Biochemist: The target is Spore-associated protein A from Streptosporangiaceae: MKNILKRAGLLAGAMAMSAGMVGAMTSPASAATPASICGAGYSVIDSNAVGAYATVYLLYKSGGDNCVVTLLKKPDGKKHQLGAYLRYQGGPMVKDVNNYTTYAGPVRVHAPSKCIEWSGLSGIDDGTYVSPWEHCG

The starting nanobody, numbered sequentially, is: QVQLVESGGGLVQAGGSLRLSCAASGFTSRIVLVAWFRRAPGKEREFVAAILFFDDDEFYTDSVKGRFTISRDHAKNTVSLQMNSLRPEDTAVYYCATQQRGTNLYYWGQGTRVTVSA

Structure prediction before any mutation:
């Protein structure tokens, strides 16, 4: 079977419950978002499908900080091989690859004015995505 | 477009060995992985082994670990699959496949047939 995957429409992560909400904050049971994983100040600036079952997200925090996470689209309670990878051109790879139930990462590099390569893995038999060298600002 | 040519298939007795090669040409600087898949008669294509080009990590399906070795020749743009201790259940058409930087699509070779007789 050809592994032809169009970009999945699964870009809406779990909703943060911050809008209009006052008082008790609980961790959503299934709602880890790329921003919540990468931390304060990070915003999603790019994403791509990784095979049929995952999405890799690139996040940026002003000052040259980059973060990558790879999320399963439909977690099923089982461990799946997932990977998140990030490096700047000329630098070492920072990676997180293991059997996870929901996501791989965060992986972070400081790369002001350097091109980055950001990548995700969803079981090698499902697929990978490896970016061009980009975001060189 | 990248072009992939598999070779090295054939008939071998159980316990024997074969070495498959996948030669890549055209746009080879964009290759980020090469994988081997196989399809036995009447079954779906299944993953066998892969090598990632950006960190040389190797991956194997459980049934071939310890028997098959994937390797890369950077100078020749080839990836090989050394298959040792072959079993009749390894009988399949073996395909090499690649992904290139900036895409999540596999590009496939035509396949090479491996038959392992009892």
């Amino acid at each position: 079977m050809k592994n032809i995957l169009k970009r999945a429409g699964l870009l809406a992560g779990a909703m943060a419950m911050s809008a209009g909400m006052v008082g008790a904050m609980t961790s959503p049971a299934s709602a880890a978002t790329p921003a919540s994983i990468c931390g304060a100040g990070y915003s999603v600036i790019d994403s791509n499908a990784v095979g049929a079952y995952a999405t890799v997200y690139l996040l940026y925090k002003s000052g040259g900080d980059n973060c990558v996470v790879t999320l399963l689209k439909k977690p099923d309670g089982k461990k799946h091989q997932l990977g998140a990878y990030l490096r700047y051109q000329g630098g070492p790879m920072v990676k997180d690859v293991n059997n996870y139930t929901t996501y791989a990462g965060p992986v972070r590099v400081h790369a002001p004015s350097k091109c980055i390569e950001w990548s995700g893995l969803s079981g090698i038999d499902d697929g990978t995505y490896v970016s061009p060298w980009e975001h060189c600002g | 477009q990248v072009q992939l040519v598999e070779s090295g298939g054939g008939l071998v007795q159980a316990g024997g060995s074969l070495r498959l090669s996948c030669a890549a040409s055209g746009f080879t600087s964009r290759i980020v992985l090469v994988a081997w898949f196989r399809r036995a008669p009447g079954k779906e294509r299944e993953f066998v082994a892969a090598i990632l080009f950006f960190d040389d990590d190797e991956f194997y399906t459980d049934s071939v670990k310890g028997r098959f070795t994937i390797s890369r020749d950077h100078a020749k743009n080839t990836v090989s699959l050394q298959m040792n201790s072959l079993r009749p259940e390894d009988t399949a058409v073996y395909y090499c496949a690649t992904q290139q930087r900036g895409t999540n699509l596999y590009y496939w070779g035509q396949g090479t047939r491996v038959t392992v007789s009892a």

Structural biologist: All structures and outcomes here come from a model's predictions, not from measurements.

Biochemist: What happens with Gly102 to Tyr, in the binder's CDR3?

Structural biologist: Gly102 makes a backbone-to-backbone hydrogen bond with target Val130. The mutant is a poorer predicted binder. Tyrosine rests against target Pro132, but the bond disappears and binder Arg101 loses touch with that proline, suggesting the ring pushes the loop aside.

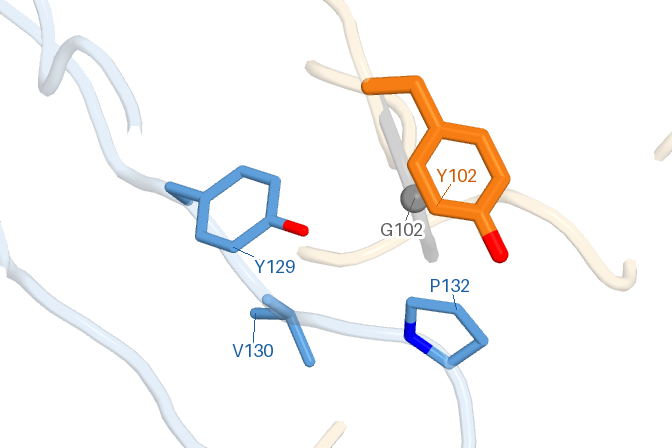
Gly102 to Tyr, with the old residue gray, the new orange, and target Tyr129, Val130 and Pro132 blue. In every panel, a dashed line is a polar contact in that particular model; the text follows the consensus of the predictions, so the two can differ.

Biochemist: And Phe59 to Leu in CDR2, with Arg101 to Tyr in CDR3?

Structural biologist: Phe59 lies against target Gln81, Leu121 and Ile124. Arg101 forms a salt bridge with target Glu117 near the like-charged Arg87, hydrogen-bonds to Ser131's backbone and touches Pro132. Predicted affinity decreases. Leucine reaches only Ile124, while tyrosine touches Ser131 and Pro132 without either polar bond. Either substitution could be responsible.

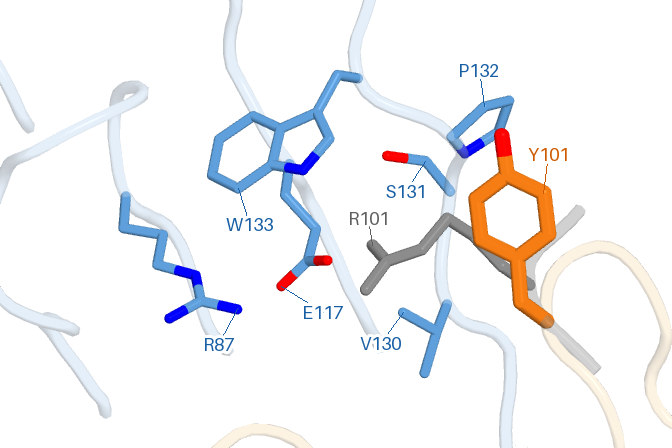
Arg101 to Tyr, near target Arg87, Glu117, Ser131 and Pro132.

Biochemist: What about Phe54 to Ile in CDR2, plus Gly102 to Trp?

Structural biologist: Phe54 covers target Tyr85, Met93 and Val130, the last being Gly102's backbone partner. This mutant is predicted to bind worse. Isoleucine keeps those neighbours, but tryptophan only grazes Val130 and Pro132. The lost backbone bond is a plausible cause, though isoleucine may contribute.

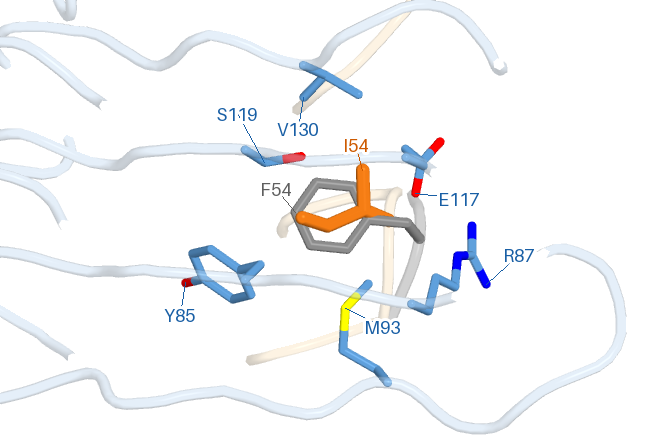
Phe54 to Ile, beside target Tyr85, Met93 and Val130.

Biochemist: How does Tyr106 to Arg fare, in CDR3?

Structural biologist: Tyr106 hydrogen-bonds to the backbone of target Ile124. Predicted affinity increases, and this mutant becomes the parent. Arginine makes the same bond, so the contacts don't explain the gain, although its positive charge may suit nearby target Asp125.

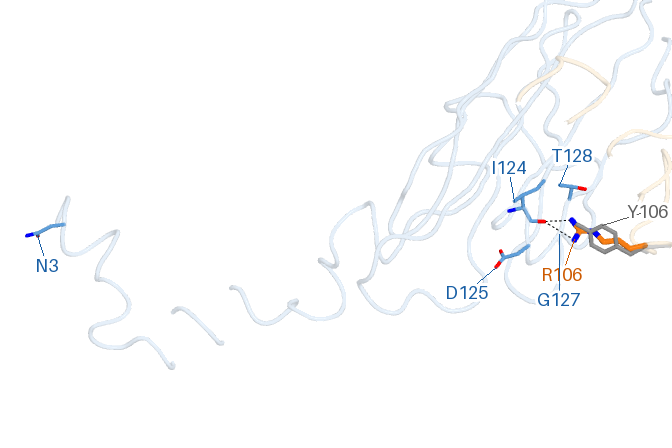
Tyr106 to Arg, with target Ile124, Asp125 and Thr128.

Biochemist: On that parent, what does Gly102 to Gln do?

Structural biologist: Glycine pairs with target Val130's backbone, and the mutant is less likely to bind, by the model. Glutamine preserves that bond and touches target Pro132, but binder Gln99 loses a hydrogen bond to target Thr128. A long side chain may disturb the loop even when the pairing survives.

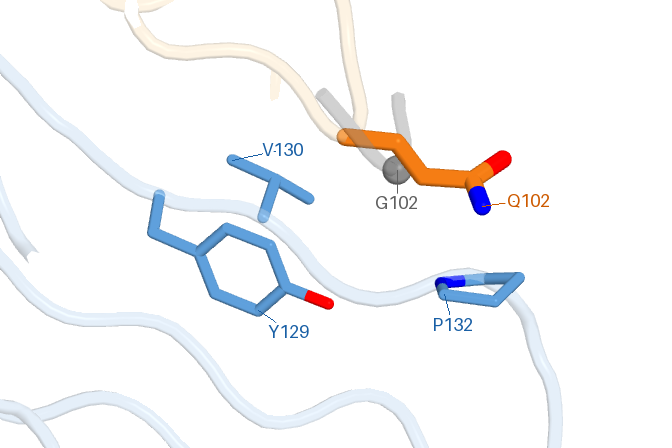
Gln replacing Gly102, beside target Tyr129, Val130 and Pro132.

Biochemist: And Asp57 to Gly in CDR2, with Gly102 to Ser?

Structural biologist: Asp57 forms a salt bridge with target Lys95, while Gly102 bonds to target Val130. Predicted affinity is about the same, so the parent stays. The bridge goes, but serine keeps the backbone bond, and binder Phe54, Asp55 and Asn104 gain contacts. Serine seems small enough to fit, though opposing effects could be cancelling.

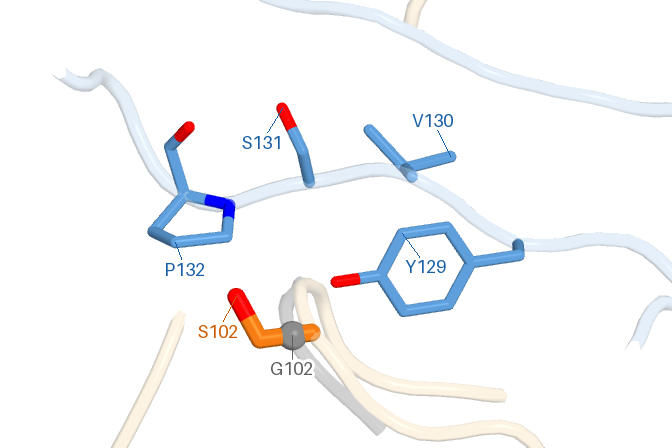
Gly102 to Ser, with target Val130, Ser131 and Pro132.

Biochemist: What about Phe54 to Tyr?

Structural biologist: Phenylalanine sits against target Tyr85, Met93 and Val130. Tyrosine gives a poorer predicted binder. It touches the same residues, leaving the cause unclear; its hydroxyl may be costly to bury in this largely nonpolar patch.

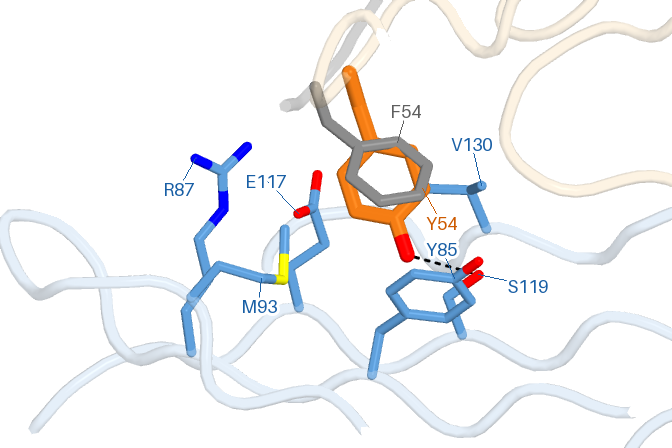
Phe54 to Tyr, among target Tyr85, Met93 and Val130.

Biochemist: What follows from Asp57 to Asn with Arg101 to Ile?

Structural biologist: The old residues form salt bridges with target Lys95 and Glu117, respectively. Predicted affinity decreases. Asparagine has no lasting contact, and isoleucine touches target Val130 and Pro132 without arginine's polar bonds. Binder Arg30 takes up Glu117, while binder Gln99 loses a bond to target Thr128. Since losing Asp57 is tolerated in another mutant, Arg101 is the likelier cause, though it isn't isolated.

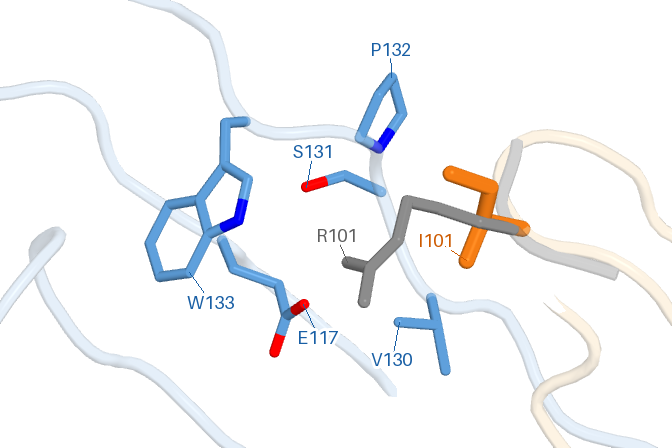
Arg101 to Ile, near target Glu117, Val130, Ser131 and Pro132.

Biochemist: And Leu33 to His in CDR1, with Gln100 to Leu in CDR3?

Structural biologist: Leu33 touches target Thr128; Gln100 has no consistent target partner. The mutant is a better predicted binder, and both substitutions carry forward. Histidine touches target Ile124 and Thr128 and hydrogen-bonds to the latter, while Leu100 stays off the target. Histidine's fuller fit may help, but so might an indirect effect of Leu100 on its loop.

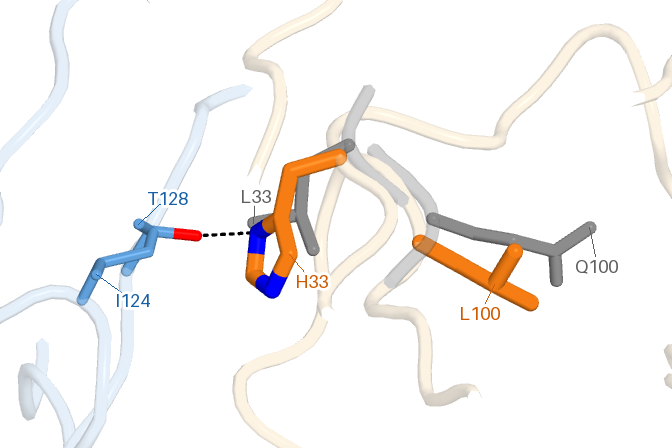
Leu33 to His and Gln100 to Leu, with target Ile124 and Thr128.

Biochemist: What about His33 to Val, with Phe53 to Leu in CDR2?

Structural biologist: His33 spans target Ile124 and Thr128, whereas Phe53 makes no stable contact. Predicted binding hardly changes, and the parent stays. Valine touches only Thr128, without a hydrogen bond, and Leu53 remains uninvolved. Binder Arg106 gains a bond to target Asp125's backbone, possibly compensating.

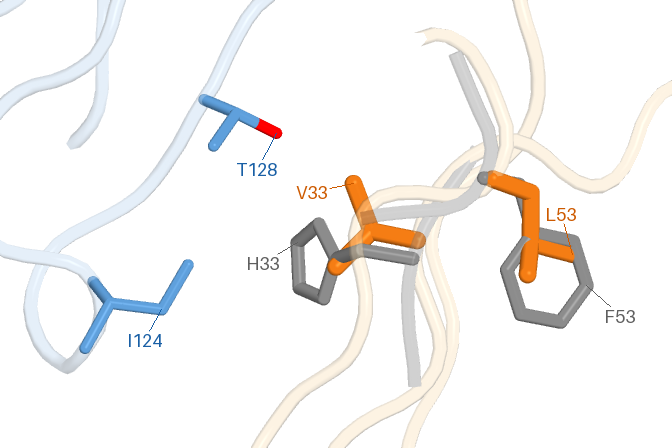
His33 to Val and Phe53 to Leu, with target Ile124 and Thr128.

Biochemist: How does Thr103 to Ser do, in CDR3?

Structural biologist: Threonine only brushes target Thr128 and Tyr129. The mutant is about as likely to bind, by the model, and isn't kept. Serine brushes the same pair, so threonine's methyl seems dispensable, although binder Gln99 packs less closely against Thr128.

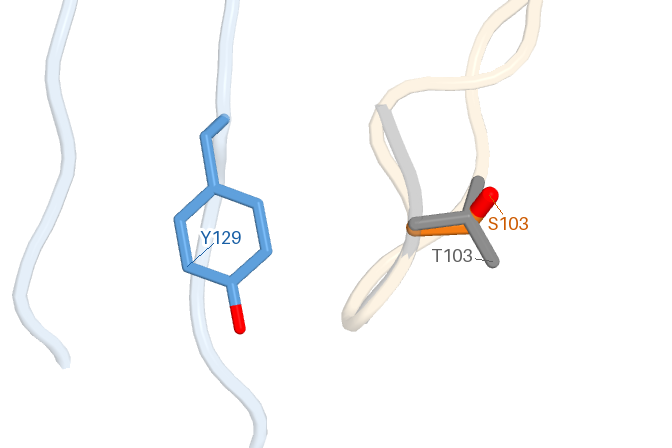
Thr103 to Ser, beside target Tyr129.

Biochemist: And His33 to Val together with Thr103 to Ser?

Structural biologist: Histidine contacts target Ile124 and Thr128; threonine skims Thr128 and Tyr129. Predicted affinity holds roughly level, leaving the parent in place. Valine retains only its packing against Thr128, serine grazes Tyr129, and binder Arg106 again bonds to target Asp125's backbone. Both smaller residues appear tolerated together.

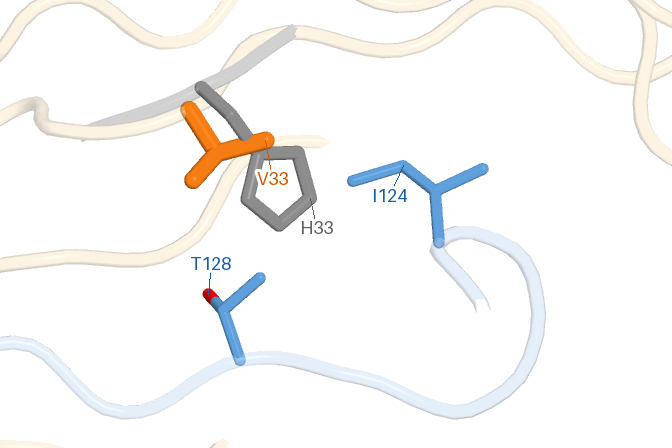
His33 to Val, near target Ile124 and Thr128.

Biochemist: What does His33 to Val do alone?

Structural biologist: It replaces the ring that touches target Ile124 and bonds to Thr128. The mutant is predicted to bind about equally well, so histidine stays. Valine rests on Thr128, and binder Arg106's extra bond recurs. Histidine's hydrogen bond therefore looks optional, which cautions against crediting it for the earlier gain.

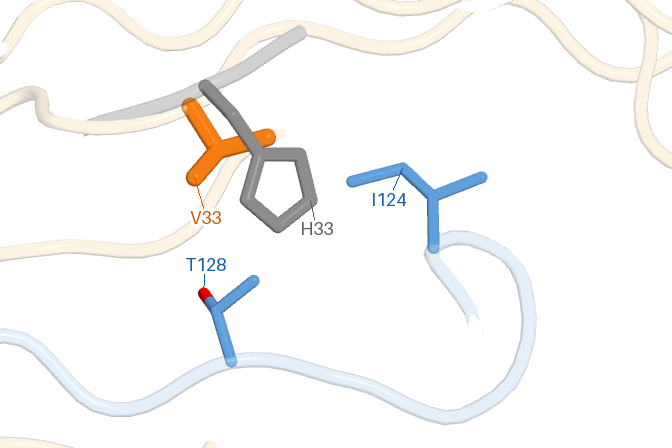
His33 to Val, alongside target Ile124 and Thr128.

Biochemist: And His33 to Val with Leu105 to Ala, in CDR3?

Structural biologist: His33 meets target Ile124 and Thr128, while Leu105 has no regular target contact. Predicted affinity is essentially unchanged, as is the parent. Valine touches Thr128, and alanine finds no partner. Binder Arg106 gains nothing here, so valine apparently doesn't need that compensation.

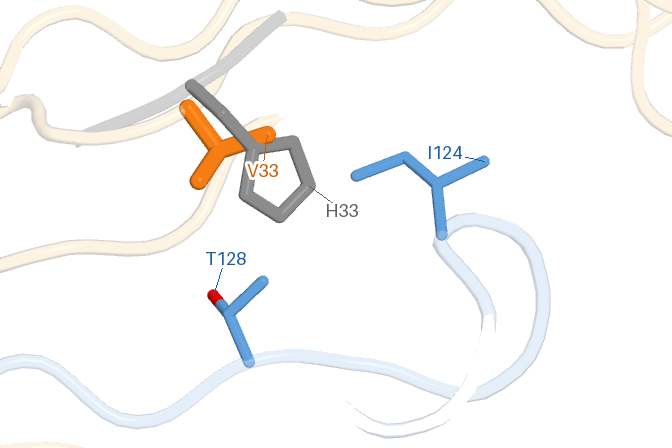
His33 to Val, with target Ile124 and Thr128 in view.

Biochemist: What about Glu58 to Ile in CDR2, with Thr103 to Ser?

Structural biologist: Glu58 has no persistent target contact, and Thr103 lightly touches target Thr128 and Tyr129. This mutant is predicted to bind better and becomes the parent. Isoleucine also stays off the target, and serine keeps the light contacts. Binder Asn104 settles against target Ala49, while binder Phe54 leaves target Met93. Since serine alone is neutral, Ile58 probably drives the gain, alone or with serine, but the contacts don't show how.

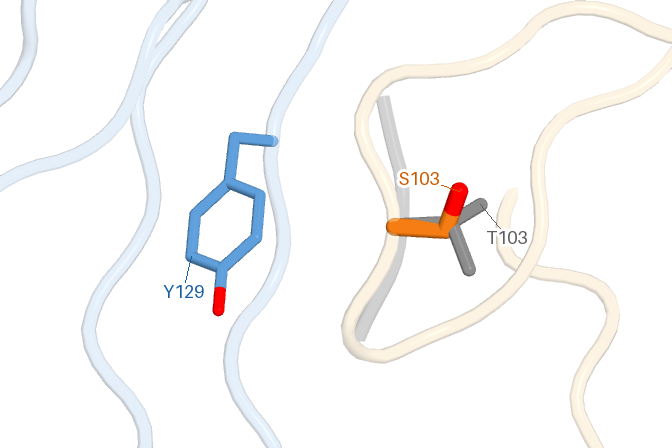
Thr103 to Ser, next to target Tyr129.

Biochemist: Which design comes out best overall?

Structural biologist: The one combining Leu33 to His, Glu58 to Ile, Gln100 to Leu, Thr103 to Ser and Tyr106 to Arg. It is a far better predicted binder than the start, with a confidently modelled interface: QVQLVESGGGLVQAGGSLRLSCAASGFTSRIVHVAWFRRAPGKEREFVAAILFFDDDIFYTDSVKGRFTISRDHAKNTVSLQMNSLRPEDTAVYYCATQLRGSNLRYWGQGTRVTVSA

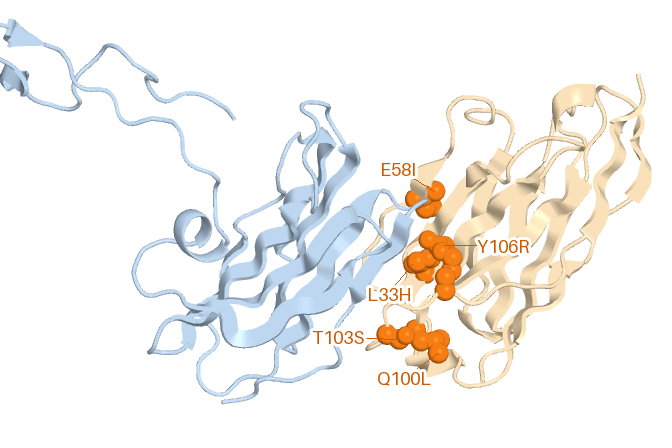
The final complex, with the target pale blue, the binder pale orange and side chains that differ from the start as orange spheres.

Biochemist: So what does this target want from a binder?

Structural biologist: The predictions favor a CDR3 lying closely along target Thr128 to Pro132. Binder Gln99 bonds to Thr128, glycine or perhaps serine at 102 pairs with Val130, and Arg101 reaches Glu117 and Ser131. Binder Asn104 bonds to target Asn48, and arginine is preferred to tyrosine at 106.

Nonpolar packing completes the modelled interface, with binder Phe54 on target Tyr85 and Val130, and binder Phe47, Ala50 and Phe59 around target Ile124. Binder Asp55 and Asp57 pair with target Lys95, though Asp57 may be dispensable. Histidine or valine serves at 33, and Ile58 and Leu100 accompany predicted gains without steady contact. The predictions argue against large side chains at 102, a ring hydroxyl at 54 and, less certainly, shrinking Phe59 or removing Arg101's charge.